An arginine on a helix of the target, an antibiotic biosynthesis monooxygenase from Gammaproteobacteria, gathers a whole acidic loop of the binder around its positive charge. Nearby, a target strand offers its backbone for pairing with this 87-residue minibinder. All structures and binding effects described here are computed, and none has been measured.

Target sequence: MPQGRFIQPLMAGITTQGAKVFIAVYEFQIKDNMELLFREAWLEVTKSIYQNCGSFGSRLHTSETPNILIGYAQWPSREQWEKDHELTDALYAKARNGMRRCLVQTKTVYKLEVCDDYLQTVLA

Starting binder: ENEFEVEVEVEDENGEEVEPKVKIEVEVDDEDDDIVFVHQKISIDGDDYQEFEFTIELKEGESKTQYLYFTDNGKSYYATITIRRLR

Predicted starting complex, target first:
């Protein structure tokens, strides 16, 4: 009875259909003199999200505007990004609240689907 | 035991009041009872919500008003959000 799967070696080079990488872009308005504290907390938050929520990782950027940082997050799909992940870990909660205390405001600026991708790994 | 009232008024680019779809969550900081985290989602005519988070100082009996600009389906809107702390 074991039926061959559609992932047999002869088809191993064929990518799976339908997956689109989703990108969320955030704008963080940081309180004066709190950037370093924000970046420390943000890093702990994004690590927890990567480890527990199925994220493909994220990046934080300075901008041309003082106290504005831009976050860029990659996800396997919009649906995965939209899920209520309900993280309850105490270290996550502490880092999240530490991050939020540094903020005046945050905004989800863009919700994107990758249509073409030629990004290259700089160090690999 | 924390209790808040939230009032939202949205105007379109012509200054006319419109009714939004709004979801707002309010949380008090566990290290400073006077610090309040506000997470809100706003849409006028669709399911693609604009999301905002604010961190404000808000003591019992105080009200604070936040002003937001956003777009929905290519049109511009201005939101006035008043948060009043009852407890």
């Amino acid at each position: 009875m074991p039926q061959g799967r559609f992932i047999q070696p002869l088809m191993a080079g064929i990518t799976t259909q339908g997956a689109k990488v989703f990108i969320a872009v955030y704008e963080f308005q940081i309180k004066d003199n709190m950037e370093l504290l924000f970046r420390e907390a943000w890093l702990e938050v994004t690590k927890s999200i990567y480890q527990n929520c199925g994220s493909f990782g994220s990046r934080l950027h300075t901008s041309e505007t003082p106290n504005i940082l831009i976050g860029y997050a990659q996800w396997p799909s919009r649906e995965q990004w939209e899920k209520d992940h309900e993280l309850t870990d105490a270290l996550y909660a502490k880092a999240r609240n530490g991050m939020r205390r540094c903020l005046v405001q945050t905004k989800t600026v863009y919700k994107l689907e990758v249509c073409d991708d030629y990004l290259q790994t700089v160090l690999a | 035991e924390n209790e808040f009232e939230v009032e939202v008024e949205v105007e379109d680019e012509n200054g006319e009041e419109v009714e939004p779809k709004v979801k707002i969550e309010v949380e008090v900081d566990d290290e400073d009872d006077d610090i309040v985290f506000v997470h809100q989602k706003i849409s006028i005519d669709g399911d693609d919500y604009q999301e905002f988070e604010f961190t404000i100082e808000l003591k019992e009996g105080e009200s604070k008003t936040q002003y937001l600009y956003f777009t929905d389906n290519g049109k511009s809107y201005y939101a006035t959000i008043t948060i009043r702390r009852l407890r």

That arginine is the target's R101, and it forms salt bridges with the binder's D29, D30 and E31. The binder's fourth strand pairs with the target strand, making backbone hydrogen bonds from E51, E53 and T55 to target T108, T106 and V104. Every mutation is in the binder. Each variant is built on and compared with the template, the best design so far, which at first is the starting binder.

The first variant is E19P+E51D. E19 lies in a loop with no lasting target contact, while E51 pairs with target T108. The combination is predicted to destabilize the complex greatly. No reliable binding pose emerges, so there are no new contacts to show which mutation is responsible.

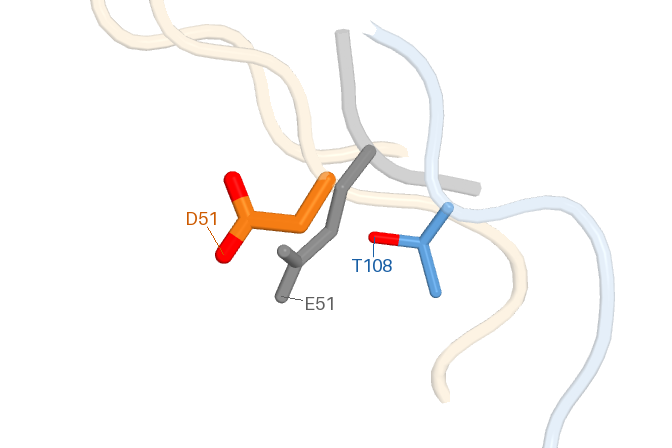
E51D beside target T108, overlaid on the template's pose, with the old side chain gray, the new one orange and the target blue. Each close-up shows one of several predicted models, with close polar atoms joined by dashes; the text counts only contacts that most of the models share.

F52I+Y69R changes a fourth-strand ring that rests against target K107 and a fifth-strand tyrosine that only grazes it. A large destabilization is predicted, and the binder cannot be placed with confidence. Losing the ring could weaken packing, and the new arginine could repel the lysine.

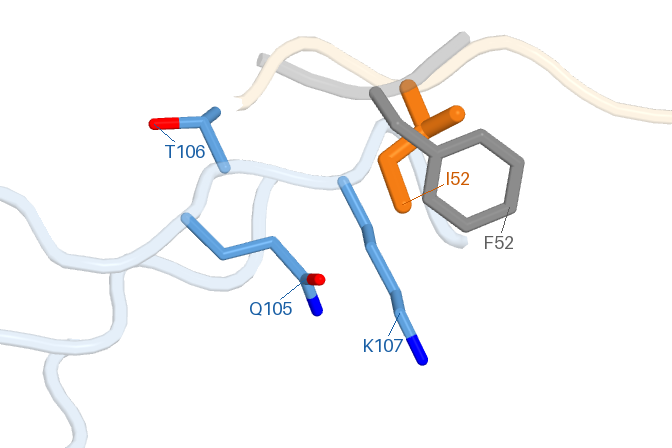
F52I with target Q105, T106 and K107.

In D29K+F37P, the loop aspartate had packed against target R101 and paired with its charge, while F37, on the third strand, had covered target R100 and R101. This variant is predicted to destabilize the complex severely, leaving no dependable pose. Both mutations are suspect: lysine brings like charges together, and proline tends to break strands.

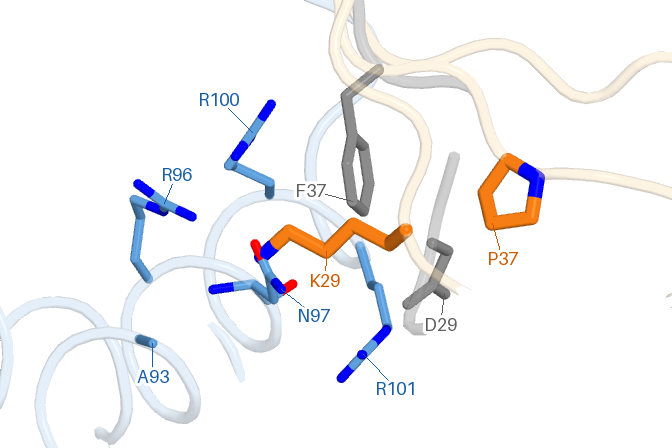
D29K+F37P overlaid on the template's pose, near target R96, N97, R100 and R101.

E31D+D48T alters two loop acids. E31 lies against target R101 in a salt bridge, and D48 bridges to target R78 and K111. The pair is predicted to destabilize the complex, and its binding geometry is uncertain. Shorter reach at position 31 or lost charge at position 48 could account for this.

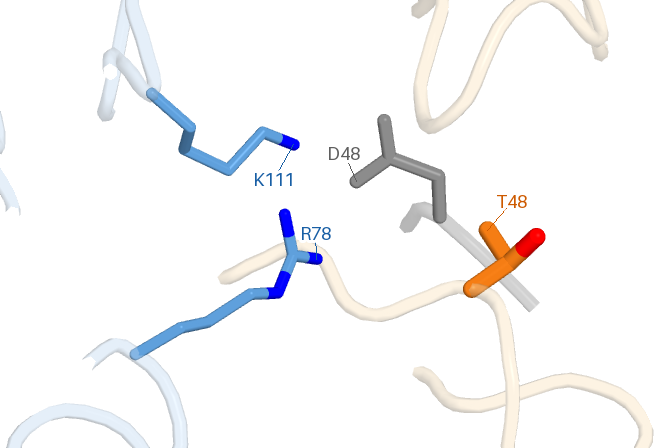
D48T with target R78 and K111.

D48A+Q50R replaces that same bridging aspartate, together with a fourth-strand glutamine that brushes target T108. The prediction is a much less stable complex, with no trustworthy pose. Removing an acid and adding a base plausibly suits this positively charged surface poorly.

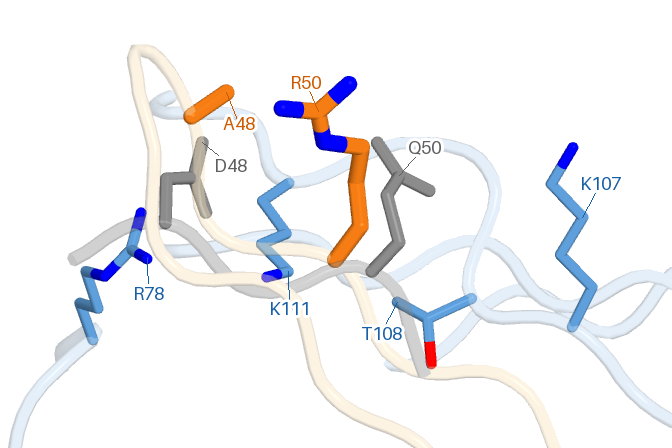
D48A+Q50R on the template's pose, with target R78, K107, T108 and K111.

F52M changes only the ring lying against target K107. By itself, it is predicted to destabilize the complex greatly, and no convincing pose remains. Methionine is hydrophobic but flexible, so the inference is that hydrophobicity is not enough: a broad, flat ring may better support the lysine's long hydrocarbon stem.

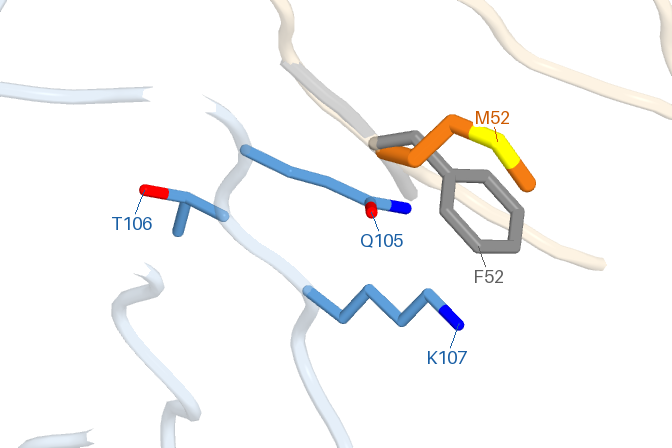
F52M beside target Q105, T106 and K107.

Next comes D29Q+F54Y, affecting an acidic partner of target R101 and a fourth-strand ring that contacts target Q105. Together they are predicted to destabilize the complex strongly, and the binder's placement is unresolved. Glutamine cannot keep the salt bridge, while tyrosine adds a hydroxyl that needs room, so either could contribute.

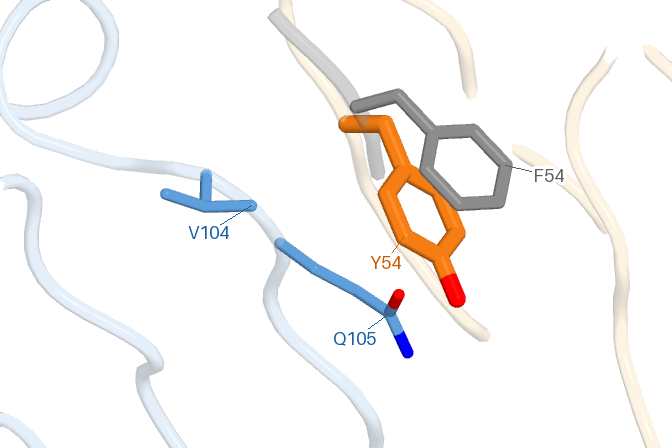
F54Y superimposed on the template's pose, with target V104 and Q105.

F52L+Y69K returns to the aromatic residues near target K107, where F52 packs and Y69 makes only glancing contact. The complex is predicted to be far less stable, with no reliable pose. The added positive charge may matter, but the result also fits the idea that aliphatic side chains cannot replace the ring at position 52.

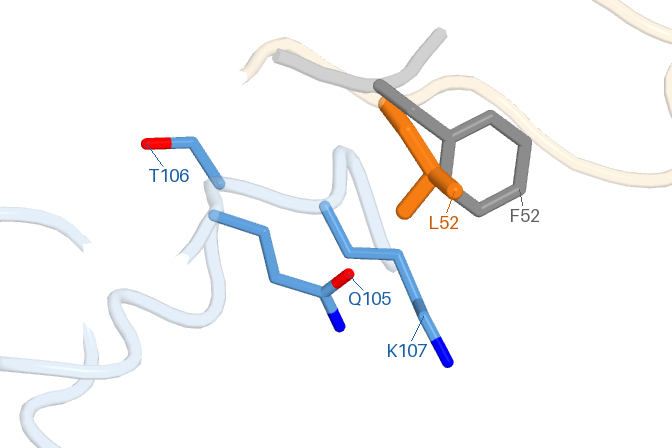
F52L alongside target Q105, T106 and K107.

E51D, now alone, shortens the residue whose backbone pairs with target T108. It is predicted to destabilize the complex greatly, so the first variant's outcome need not involve E19P. There is no credible pose to inspect, but aspartate favors strand geometry less than glutamate does, which could undermine the pairing even with the charge conserved.

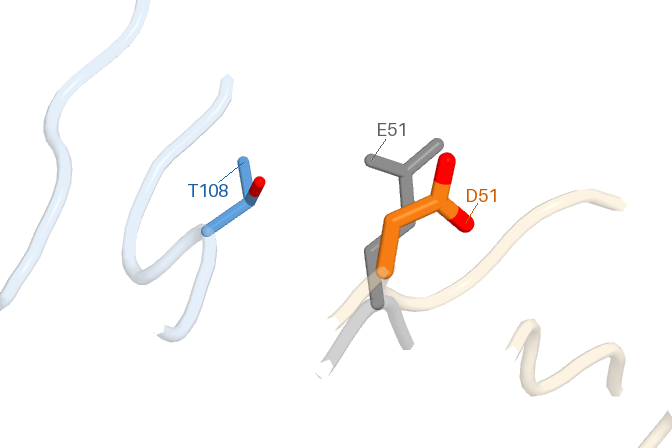
E51D laid over the template's pose at target T108.

F37V+Y49A shrinks the ring against target R100 and R101, and also a loop tyrosine whose backbone hydrogen-bonds to target K111. The predicted destabilization is large. With the pose undetermined, lost packing against the arginines is one possible cause and an altered loop shape is another.

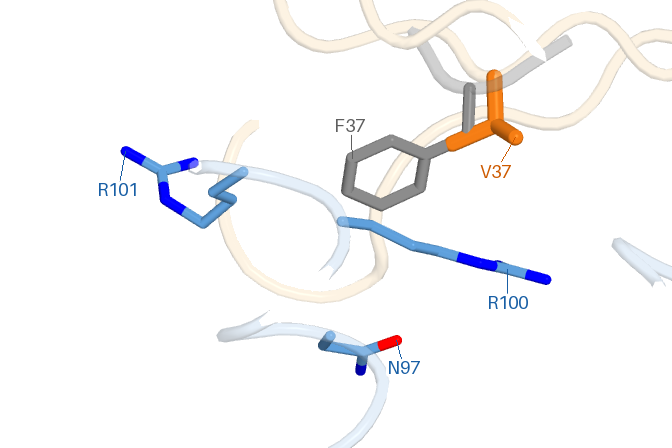
F37V with target N97, R100 and R101.

In E27L+F37Y, the second-strand glutamate had formed salt bridges with target R96 and R100, and F37 had rested on target R100 and R101. These mutations are predicted to destabilize the complex sharply, and no clear binding mode is found. Leucine cannot balance the arginines' charge, though the tyrosine may share the blame.

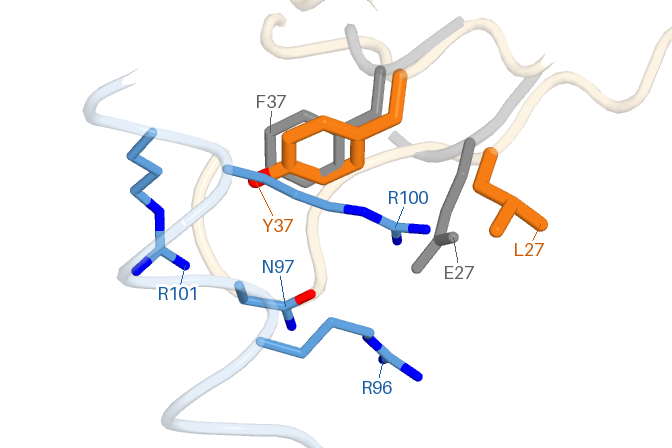
E27L+F37Y near target R96, N97, R100 and R101.

E17V+Y49W changes two loop residues: E17 has no persistent target contact, and Y49 bonds through its backbone to target K111. This variant is predicted to stabilize the complex and becomes the template. W49 keeps the backbone bond and V17 gains no steady partner, so the contacts do not explain the gain.

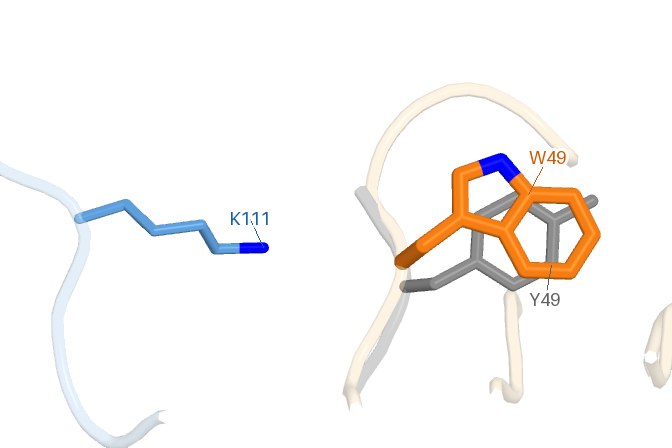
Y49W beside target K111.

F54I+Y67K replaces the ring against target Q105 and a fifth-strand tyrosine with no regular target contact. The pair is predicted to stabilize the complex greatly, and both mutations are carried forward. I54 still contacts Q105, K67 finds no lasting partner, and binder F37 leaves target R101, now resting on N97 and R100. Isoleucine's preference for strands may firm up the pairing edge, but neither mutation can be credited separately.

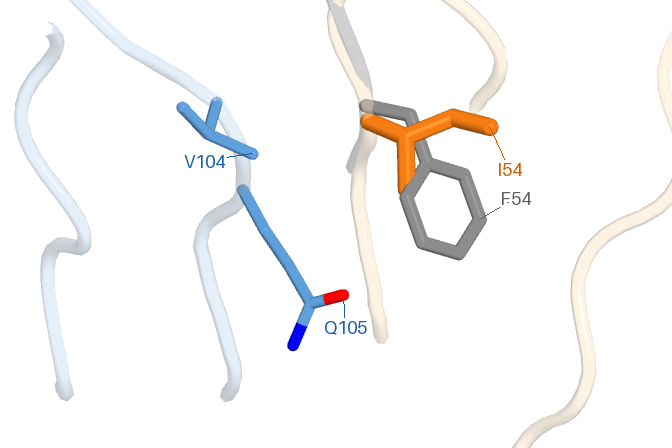
F54I with target V104 and Q105.

F37Y+E51W modifies the ring on target N97 and R100 and the strand residue paired with target T108. It is predicted to destabilize the complex. W51 keeps the backbone pairing and adds packing against target W81 and T108, while Y37 moves onto target R101. Binder D29 shifts from R101 to N97 and R100, losing its salt bridge, and binder E31 stops packing against R101. Disturbing the acidic loop may cost more than the new tryptophan contacts return.

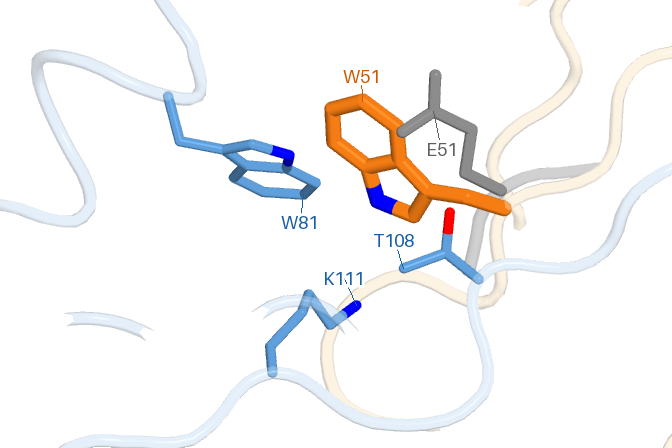
E51W with target W81, T108 and K111.

E27P+L68M changes the glutamate now bridging to target R100 and a fifth-strand leucine in faint contact with target Q105. A much less stable complex is predicted. P27 only skims R100 and M68 has no steady contact, although binder T55 gains a hydrogen bond to the backbone of target L103. The lost salt bridge and a proline within a strand are both plausible causes.

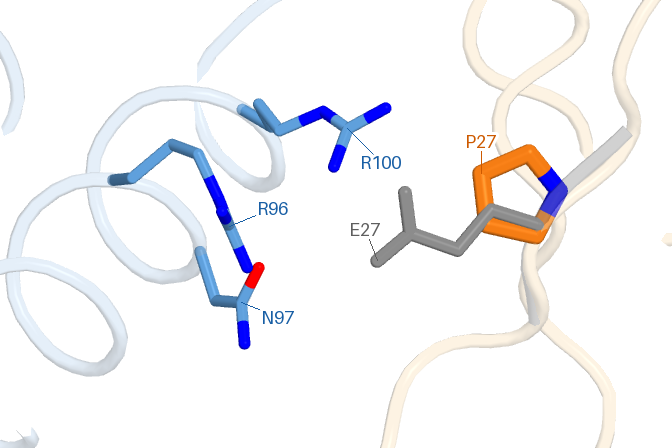
E27P near target R96, N97 and R100.

Q66H replaces a fifth-strand glutamine that hydrogen-bonds to target Q105 in the template. The mutation is predicted to stabilize the complex and joins the template. H66 makes no lasting target contact, so the interface offers no evident reason for the improvement.

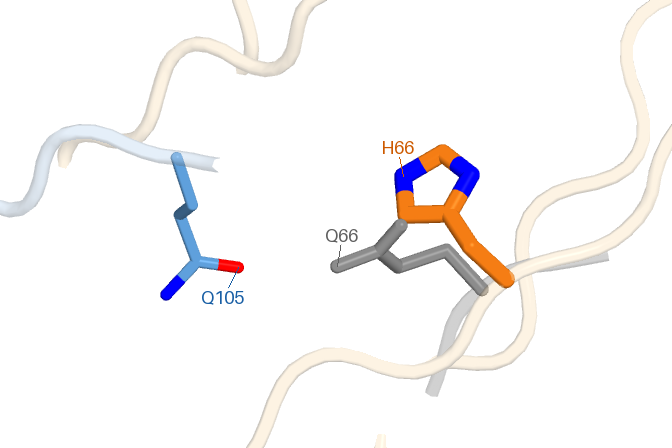
Q66H with target Q105.

Y69E puts an acid in place of a tyrosine whose backbone now hydrogen-bonds to target K107. Predicted stability is essentially unchanged, and the template stays. E69 preserves that bond, while binder I54 loses its packing against target Q105. A contact made through the backbone may explain why the ring is dispensable here.

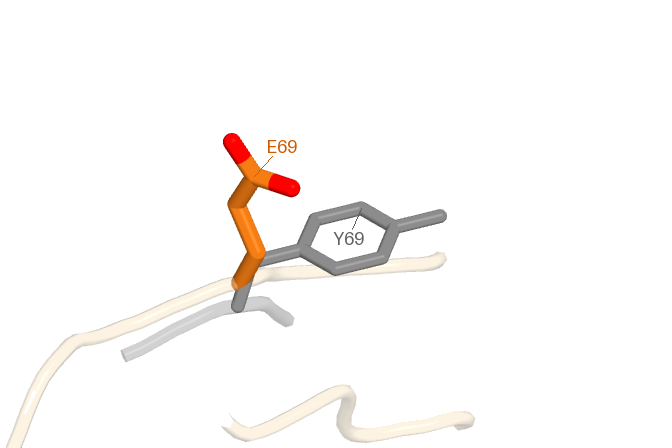
Y69E, with no target residue near enough to be drawn.

In D30P+Q40L, the loop aspartate had a hydrogen bond to target N97 and a salt bridge to target R101, while third-strand Q40 had no steady partner. The complex is predicted to be about as stable as before, and the variant is not adopted. P30 merely brushes N97, L40 makes no lasting contact, and binder I54 stops packing against target Q105. The neighboring acids may be enough to satisfy R101.

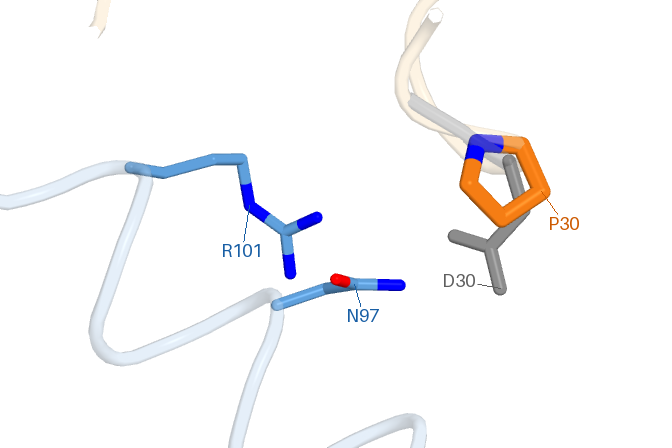
D30P beside target N97 and R101.

D29W exchanges the aspartate that lies against target R101 and pairs with its charge for a large aromatic residue. It is predicted to destabilize the complex severely, leaving no reliable pose. Bulk may contribute, but loss of the negative charge is the feature shared with the earlier lysine and glutamine variants at this position.

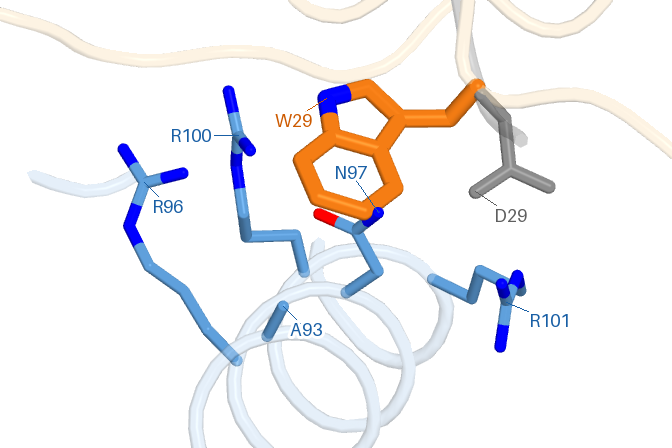
D29W overlaid on the template's pose, near target R96, N97, R100 and R101.

The best design overall carries E17V+Y49W+F54I+Q66H+Y67K. It is predicted to form a far more stable complex than the starting binder, with a confidently modelled interface.

Final binder: ENEFEVEVEVEDENGEVVEPKVKIEVEVDDEDDDIVFVHQKISIDGDDWQEFEITIELKEGESKTHKLYFTDNGKSYYATITIRRLR

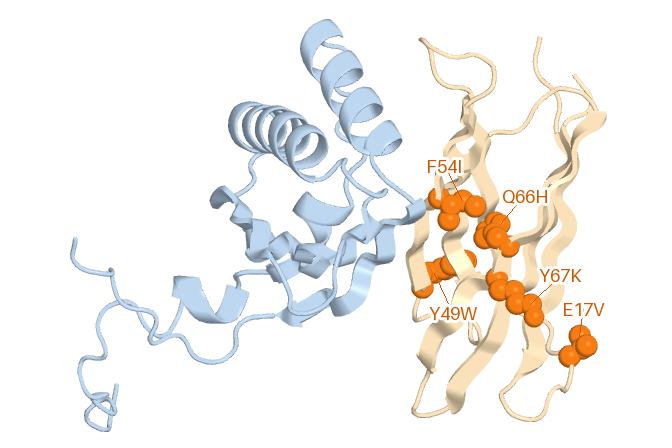
The final complex, with the target pale blue, the binder pale orange and the side chains that differ from the start as orange spheres.

Against this target, the predictions favor acidic side chains facing the helical arginines, next to a well-formed pairing strand. On the helix side, that means binder E27 at target R100, binder D29 and E31 at target R101, and phenylalanine at binder position 37 over target N97 and R100. Of these positions, only 29 is tested alone, and the neighboring D30 appears more replaceable. At the other end, the favored design keeps D48 and the backbone of W49 bonded to target K111.

Along the binder's strand, positions 51, 53 and 55 supply the backbone pairing, and E53 also forms a salt bridge with target R100. The predictions prefer glutamate to aspartate at 51 and a phenylalanine ring at 52 against target K107. Isoleucine at 54, against target Q105, is favored in combination with K67, as W49 is with V17, and histidine is preferred at 66 despite the lost hydrogen bond. The changes they disfavor are aliphatic replacements for F52, aspartate at 51 and loss of the acid at 29. On the weaker evidence of paired mutations, they also argue against removing the acids at 27 and 48 or placing proline in the strands that face the target's helix.